Scientist: The target is a bacterial DUF1540 domain-containing protein, possibly just one domain of it: MIKTVIEMPRVSQCEMVGCVYNSKKRCHAKAITVGDFLSPECDTYLPGSAHVTQVKTDAGVGACKVIGCEFNTDYECSPDEVQLGHQDGMVRCLSYQER

The starting binder is a nanobody: QVQLVESGGGLVQAGDSLRLSCAASGRGFDLFAMGWFRQALGKEREFVAVIRPSRGTAYYTDSVKGRFTISRDNAKNTVYLQMNSLKPEDTAVYYCARRGNVRSRDLEDPSSYAYWGQGTQVTVSS

Predicted starting complex, target first:
Amino acid sequence: MIKTVIEMPRVSQCEMVGCVYNSKKRCHAKAITVGDFLSPECDTYLPGSAHVTQVKTDAGVGACKVIGCEFNTDYECSPDEVQLGHQDGMVRCLSYQER
Amino acid sequence: QVQLVESGGGLVQAGDSLRLSCAASGRGFDLFAMGWFRQALGKEREFVAVIRPSRGTAYYTDSVKGRFTISRDNAKNTVYLQMNSLKPEDTAVYYCARRGNVRSRDLEDPSSYAYWGQGTQVTVSS
Repeated sequence: MIKTVIEMPRVSQCEMVGCVYNSKKRCHAKAITVGDFLSPECDTYLPGSAHVTQVKTDAGVGACKVIGCEFNTDYECSPDEVQLGHQDGMVRCLSYQER
Repeated sequence: QVQLVESGGGLVQAGDSLRLSCAASGRGFDLFAMGWFRQALGKEREFVAVIRPSRGTAYYTDSVKGRFTISRDNAKNTVYLQMNSLKPEDTAVYYCARRGNVRSRDLEDPSSYAYWGQGTQVTVSS
């Protein structure tokens, strides 16, 4: 059994508790997409008062469009974990660092 | 840029304990898994332990389970390996490793790690 293979980076925390995928600052979408080309925004954010009930696993990062991020390699997120939160009026990847 | 420096190795008797430390520099320590590998004389480098960035999630090779504990202090950019009940078979050079911008995500595979320390010798006599 391969229990140490990481399929995608894990979203270890998301501060945007108003997202339907958020429960207790954890993201429970299956995967998120980050970015519009230059901006490290969460592209999966969905505001709402109801929240997901399946909370067994954390979301992965599927694709990252932010080519200016130090940790973007071949249009994918290289870290093993990232954090998201509210910044500049939007939900953003807080782990982003400019090249 | 990223540099890893191991310390804490030495010569001990079977049954003794040692604590290895690995100080990391550079950006992104809290975004990447950290691992310990070891290489005995005449053998290939082998996986010992890995710890994910958060929640204390750790994995160990079978021969060290219950005896070794990996931990990390993200505020100090440091990873530790507490080695208890040491055996002569644990004798090796121990290497600290950090993931990076690499394609492989098999945390037990050395090719999944971009940065390596110089190693610290642990010798366990019977």

How does it sit?

Colleague: Every structure and outcome here comes from a prediction model, with no binding measured. Numbering runs sequentially along each chain, without an antibody scheme. CDR1 lies against target Phe71 and Pro79, CDR2 sits by target Arg10 and Glu81, and CDR3 reaches target Asp80 while pairing its backbone with target Thr4 and Ile6.

Scientist: What do R99L, S104T and S111A do in CDR3?

Colleague: Binder Arg99 forms a salt bridge with target Asp80, while neither serine has a steady contact. The candidate scores far below the starting design, which remains the working design. No reliable pose emerges. Losing the charge pair is a plausible cause, though that change isn't isolated.

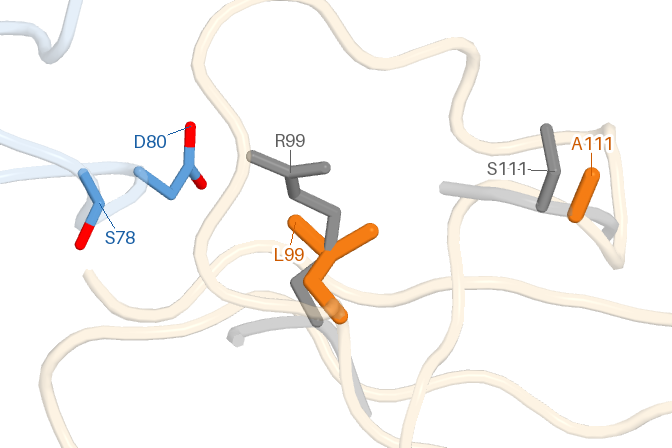
R99L and S111A with target Ser78 and Asp80; old side chains are gray, new ones orange and target residues blue. Each close-up shows one of several predicted models, with close polar atoms joined by dashes; some don't hold up in repeat predictions, and the text doesn't count them.

Scientist: How about L31G in CDR1 with N101L in CDR3?

Colleague: Binder Leu31 rests on target Phe71, Pro79 and Ser95; binder Asn101 hydrogen-bonds to target Ser78 and the Glu70 backbone. Predicted binding is about unchanged, so neither change is kept. Glycine loses the packing but retains backbone hydrogen bonds to target Asp80 and Glu81, which may matter more. The new leucine still touches target Ser78.

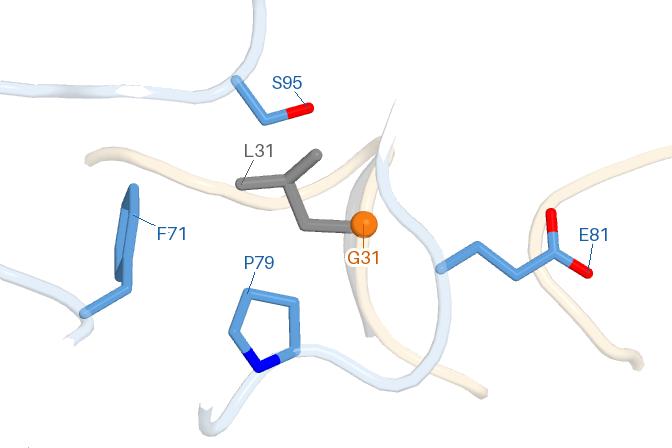
L31G with target Phe71, Pro79, Glu81 and Ser95.

Scientist: And L31K, S54T and L107T, one in each CDR?

Colleague: Binder Leu31 covers that same patch, binder Ser54 hydrogen-bonds to target Glu81, and binder Leu107 lies on target Thr4 and Ile6. This candidate scores about level with the working design, which stays. Each replacement keeps those partners, lysine presumably using its hydrocarbon stem in place of leucine.

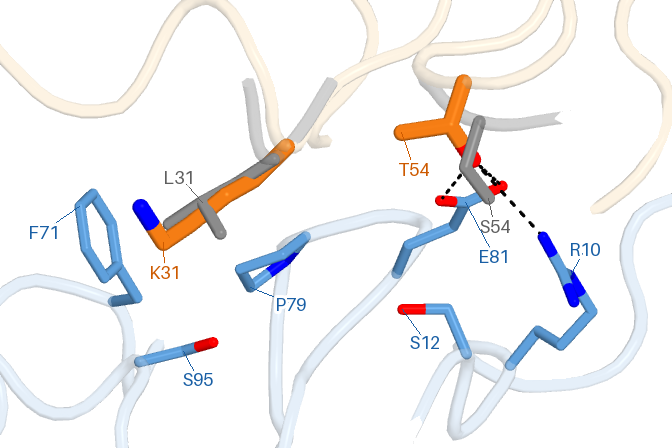
L31K and S54T with target Phe71, Pro79, Glu81 and Ser95.

Scientist: What happens with A58T in CDR2 and E108R in CDR3?

Colleague: Binder Ala58 has no steady partner; binder Glu108 touches and hydrogen-bonds to target Thr4. The pair is predicted to improve binding and enters the working design. Arginine keeps those contacts and threonine makes none. Binder Tyr59 gains a hydrogen bond to the target Lys3 backbone, and binder Asp106 one to target Thr4. That segment may be better seated, but neither change can take sole credit.

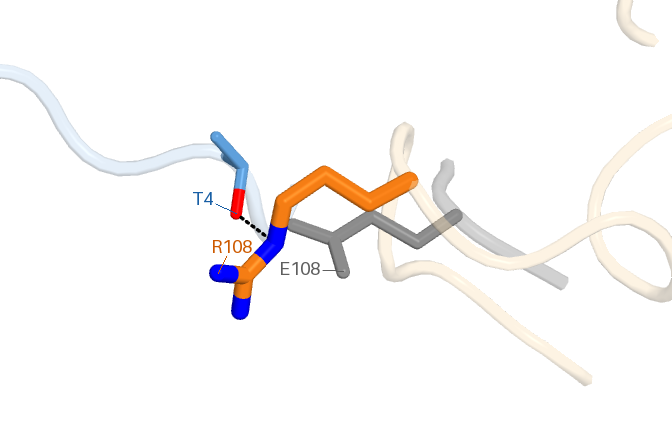
E108R with target Thr4.

Scientist: What about A33S in CDR1, R52D in CDR2 and S111A?

Colleague: Binder Ala33 bonds through its backbone to target Asp80. Binder Arg52 touches target Ile6 and pairs with target Glu81, but lies near the positive target Arg10. Binder Ser111 has no lasting contact. By the model, this candidate is more likely to bind, and all three changes carry forward. Serine adds a hydrogen bond to target Asp80, while aspartate removes the repulsion with target Arg10. Those gains may outweigh placing a negative charge beside target Glu81.

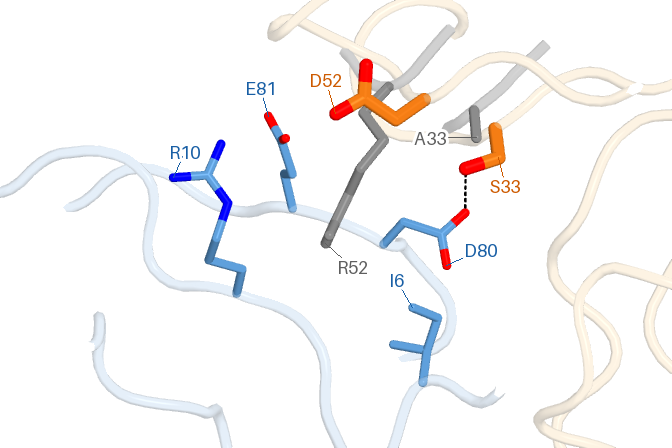
R52D and A33S with target Ile6, Arg10, Asp80 and Glu81.

Scientist: How do Y59Q in CDR2 and R105Y in CDR3 fare?

Colleague: Binder Tyr59 covers target Ile2, Lys3 and Thr4. Binder Arg105 holds target Ile6 and Glu7 and forms a salt bridge with target Glu76. The candidate scores below the working design and is dropped. Glutamine makes no steady contact, and the new tyrosine only leans on target Glu7, suggesting a looser hold on the target's N-terminal segment.

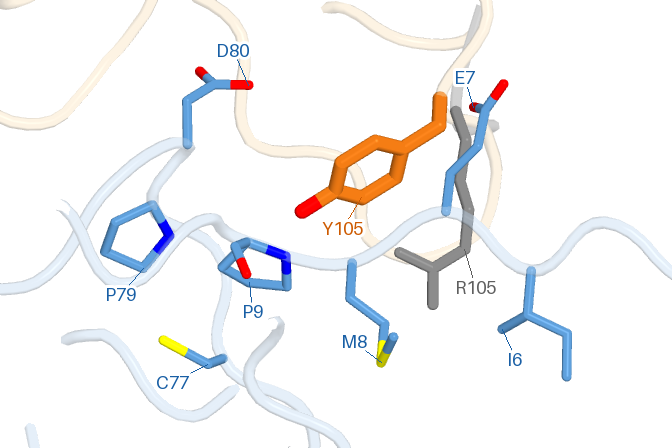
R105Y with target Ile6, Glu7 and nearby residues.

Scientist: Suppose Y59L, R99L and R105I come together?

Colleague: The binder's Tyr59 and Arg105 hold that N-terminal segment, and its Arg99 pairs with target Asp80. These changes are predicted to impair binding greatly and aren't kept. The model cannot place the nanobody with confidence. Aliphatic side chains supply neither salt bridges nor hydrogen bonds, which probably suits this polar surface poorly.

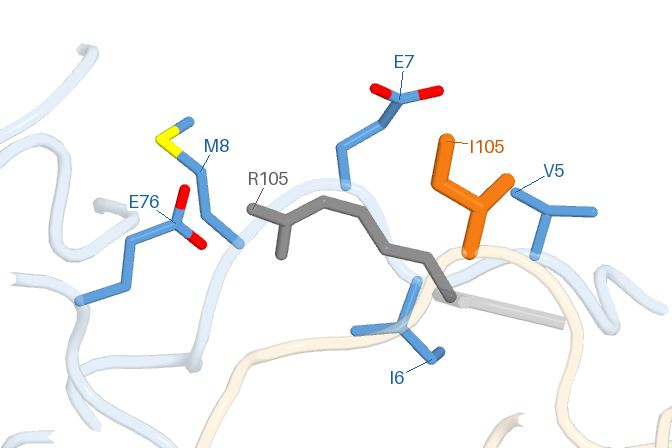
R105I laid onto the earlier design's pose, with target Ile6, Glu7 and Glu76.

Scientist: What of G28W and S33R, both in CDR1?

Colleague: Binder Gly28 grazes target Phe71, and binder Ser33 hydrogen-bonds to target Asp80. The model finds this candidate far less likely to bind, so it is set aside. Tryptophan lies against target Glu70, Phe71 and Gln97, and arginine pairs with target Glu7 and Asp80. Yet the pose shifts, and binder Arg27 loses its salt bridge to target Glu70. The added bulk may displace the loop.

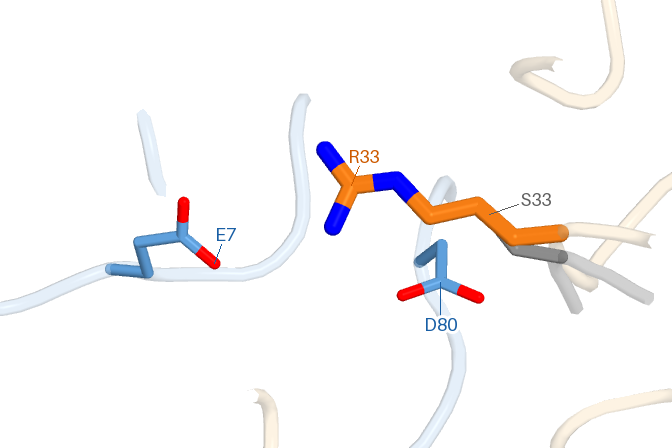
S33R with target Glu7 and Asp80.

Scientist: And R55I in CDR2 with G100D in CDR3?

Colleague: Binder Arg55 lies against target Arg10 despite their like charges; binder Gly100 just brushes target Ser78. The pair is predicted to impair binding and is left out. Isoleucine scarcely reaches target Arg10, and aspartate only skims target Thr73 and Ser78. Binder Arg105 also loses its salt bridge to target Glu76, so an acid may unsettle CDR3 beside this acidic surface.

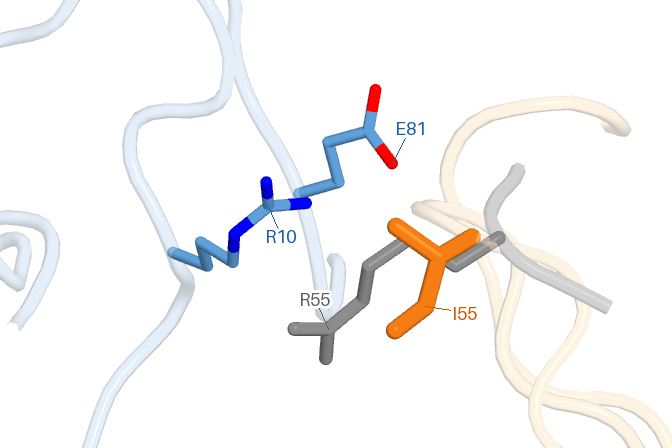
R55I with target Arg10 and Glu81.

Scientist: What comes of G28R with Y59E?

Colleague: Binder Gly28 sits at the edge of target Phe71, while binder Tyr59 spans target Ile2 to Thr4. The candidate scores far below the working design, which stands. Arginine reaches target Phe71 and the Leu94 backbone, but glutamate finds no steady partner, and binder Arg105 loses its backbone pairing with target Ile6. Removing the aromatic ring plausibly contributes.

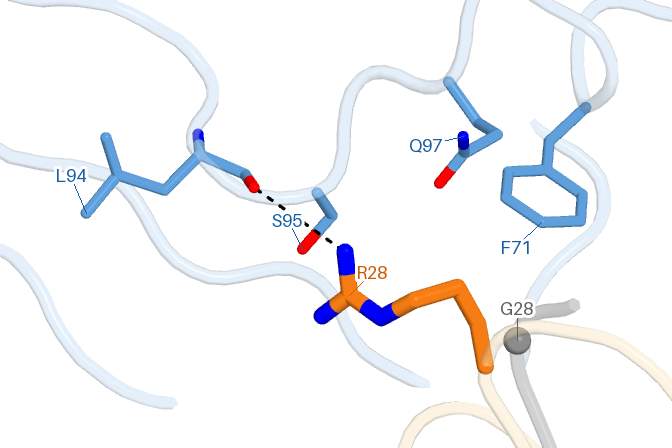
G28R with target Phe71, Leu94, Ser95 and Gln97.

Scientist: How about R27L in CDR1, with R55L and L107V?

Colleague: Binder Arg27 pairs with target Glu70 and hydrogen-bonds to target Gln97 and the Glu98 backbone. Binder Arg55 touches target Arg10, and binder Leu107 holds target Thr4 and Ile6. Binding is less likely, by the model, and nothing is kept. Binder Leu27 touches target Phe71 and Gln97 without the polar bonds, binder Leu55 still meets target Arg10, and valine loses steady contact. The losses at binder positions 27 and 107 seem the likelier causes.

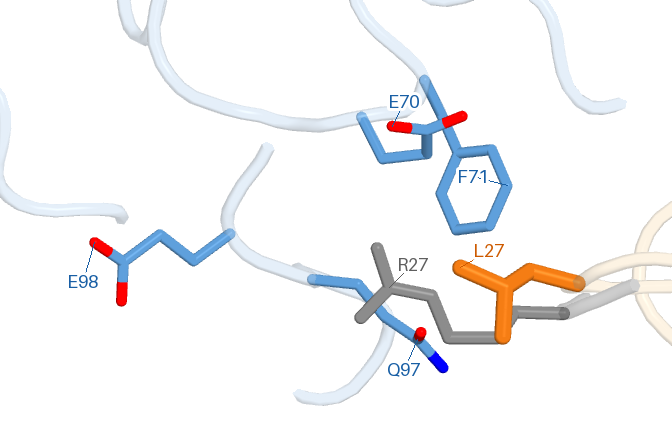
R27L with target Glu70, Phe71, Gln97 and Glu98.

Scientist: What do S104R and R108K do in CDR3?

Colleague: Binder Ser104 has no regular partner, and binder Arg108 touches and hydrogen-bonds to target Thr4. This candidate scores above the working design and replaces it. The new arginine has no steady contact either, and lysine keeps only the packing, so direct contacts don't explain the gain. It may be indirect: binder Arg103 now forms salt bridges with target Asp74 and Glu76.

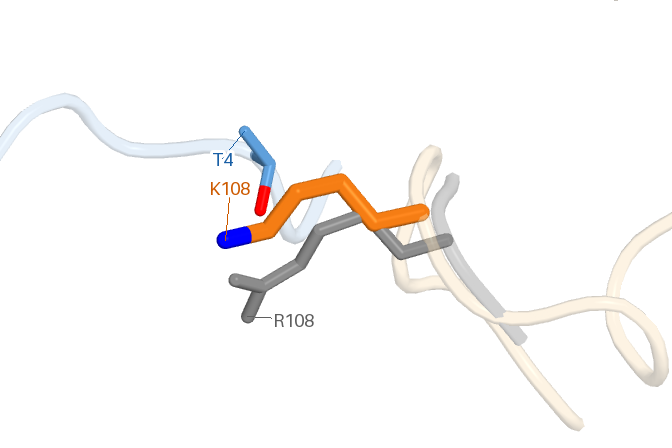
R108K with target Thr4.

Scientist: And S33G with R99P?

Colleague: Both binder residues hold target Asp80, Ser33 by hydrogen bonds and Arg99 by a salt bridge. The changes are predicted to impair binding severely and are discarded. Glycine retains only the backbone bond, and proline has no lasting contact. The carboxylate loses both of these side-chain partners, and proline may also distort CDR3.

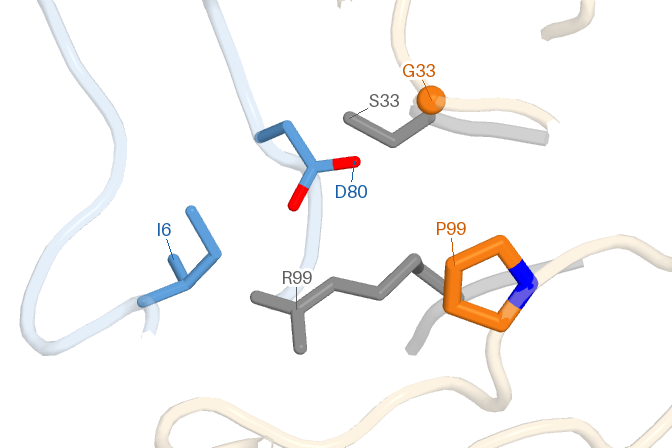
S33G and R99P with target Ile6 and Asp80.

Scientist: What about G28V and L31V in CDR1?

Colleague: Binder Gly28 lightly meets target Phe71; binder Leu31 covers target Phe71, Pro79 and Ser95. Scoring far below the working design, this candidate is dropped. Binder Val28 has no steady contact, binder Val31 keeps its backbone bonds but rests only on target Pro79, and binder Arg27 loses its salt bridge. Since glycine and lysine are tolerated at binder position 31, suspicion falls on replacing Gly28, though valine's branching at 31 could also matter.

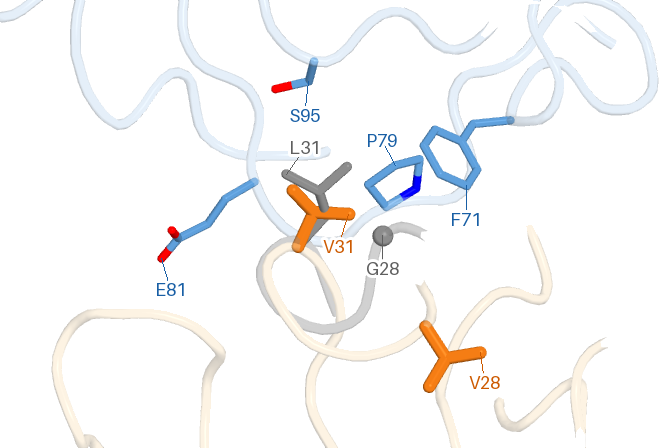
L31V and G28V with target Phe71, Pro79, Glu81 and Ser95.

Scientist: How does D52N in CDR2 fare with D106S in CDR3?

Colleague: Binder Asp52 lies near target Glu81; binder Asp106 hydrogen-bonds to target Thr4 and touches target Val5. The candidate is much less likely to bind, by the model, so both aspartates stay. Asparagine hardly meets target Glu81, and serine bonds through its backbone to target Glu7 instead. Binder Tyr59 also loses contacts, so a weakened N-terminal grip may outweigh any relief of repulsion.

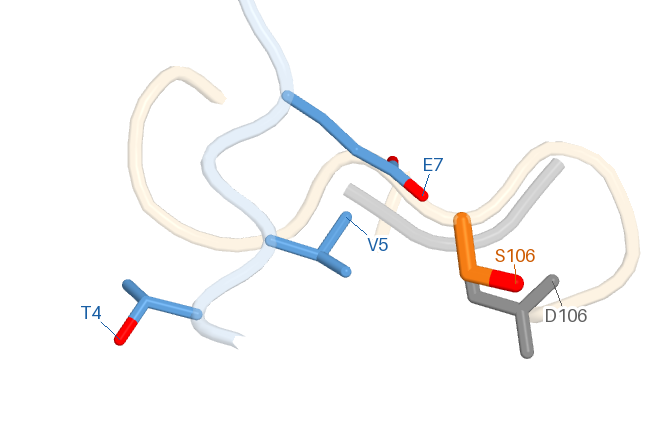
D106S with target Thr4, Val5 and Glu7.

Scientist: What happens with P53K in CDR2 and V102T in CDR3?

Colleague: Binder Pro53 rests on target Asp80 and Glu81, and binder Val102 on target Thr73, Glu76 and Ser78. The pair is predicted to impair binding sharply and isn't adopted. Lysine forms a salt bridge with target Glu81, but binder Ser54 loses its hydrogen bond there, and threonine no longer reaches target Thr73. Proline's rigidity or valine's nonpolar surface may be worth more than the added charge pair.

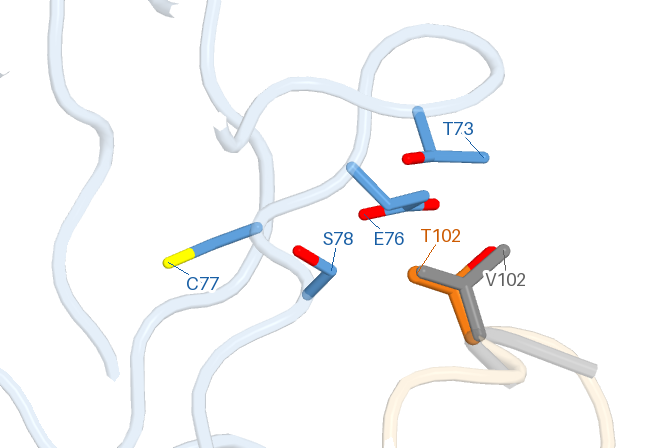
V102T with target Thr73, Glu76, Cys77 and Ser78.

Scientist: And D52R, K108E and A111S, which restore starting residues?

Colleague: Binder Asp52 neighbors target Glu81, binder Lys108 touches target Thr4, and binder Ala111 has no steady partner. This candidate scores below the working design, which is retained. Arginine regains target Ile6 and Glu81, along with the like charge of target Arg10. Glutamate still touches target Thr4, and serine adds no contact. Repulsion may be responsible, or binder Tyr59 slipping from target Ile2 and Lys3.

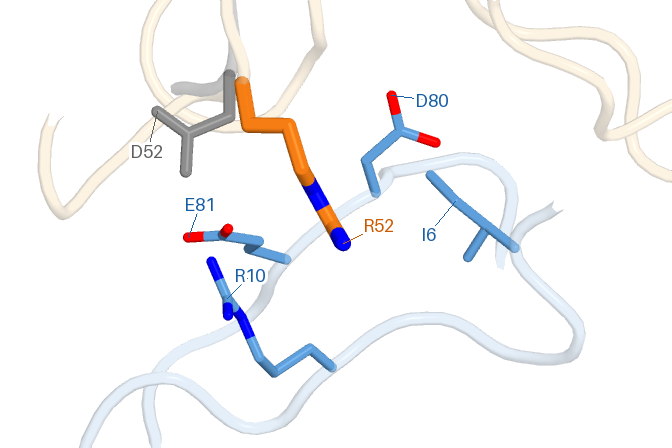
D52R with target Ile6, Arg10, Asp80 and Glu81.

Scientist: Which design is best overall?

Colleague: It carries A33S, R52D, A58T, S104R, E108K and S111A, scores far above the start and has a confidently predicted interface. Its sequence is: QVQLVESGGGLVQAGDSLRLSCAASGRGFDLFSMGWFRQALGKEREFVAVIDPSRGTTYYTDSVKGRFTISRDNAKNTVYLQMNSLKPEDTAVYYCARRGNVRRRDLKDPASYAYWGQGTQVTVSS

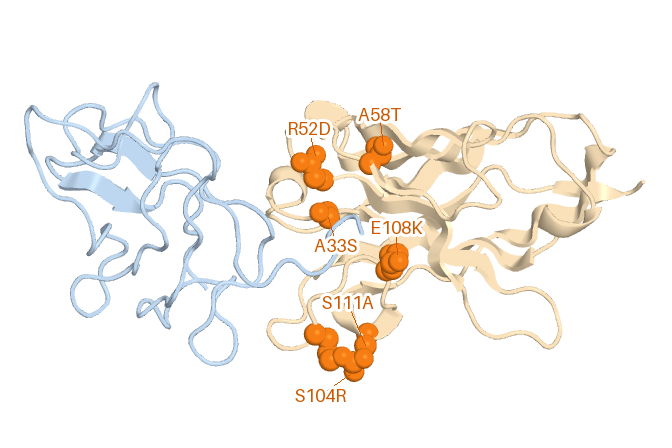
The whole final complex, with the target pale blue, the binder pale orange and side chains that differ from the start as orange spheres.

Scientist: So what does this target want from a binder?

Colleague: The predictions favor arginines facing its acids: binder Arg99 and Arg105 at target Asp80, binder Arg27 at target Glu70, and binder Arg103 at target Asp74 and Glu76. Small hydroxyl side chains at binder positions 33 and 54 suit target Asp80 and Glu81. The target's N-terminal segment is best held by the binder's aromatic Tyr59, hydrogen-bonding Asp106 and backbone pairing at 105 and 107. The binder's Leu31, Phe32, Pro53 and Val102 supply nonpolar packing, with some latitude at 31.

Because the changes come in groups, single-position preferences remain inferences. Still, the predictions favor keeping binder Gly28, avoiding bulk at 33, and having aspartate at 52 with a basic residue at 108. They disfavor trading the salt-bridging arginines for hydrophobic residues, or gaining one contact at the cost of its neighbors.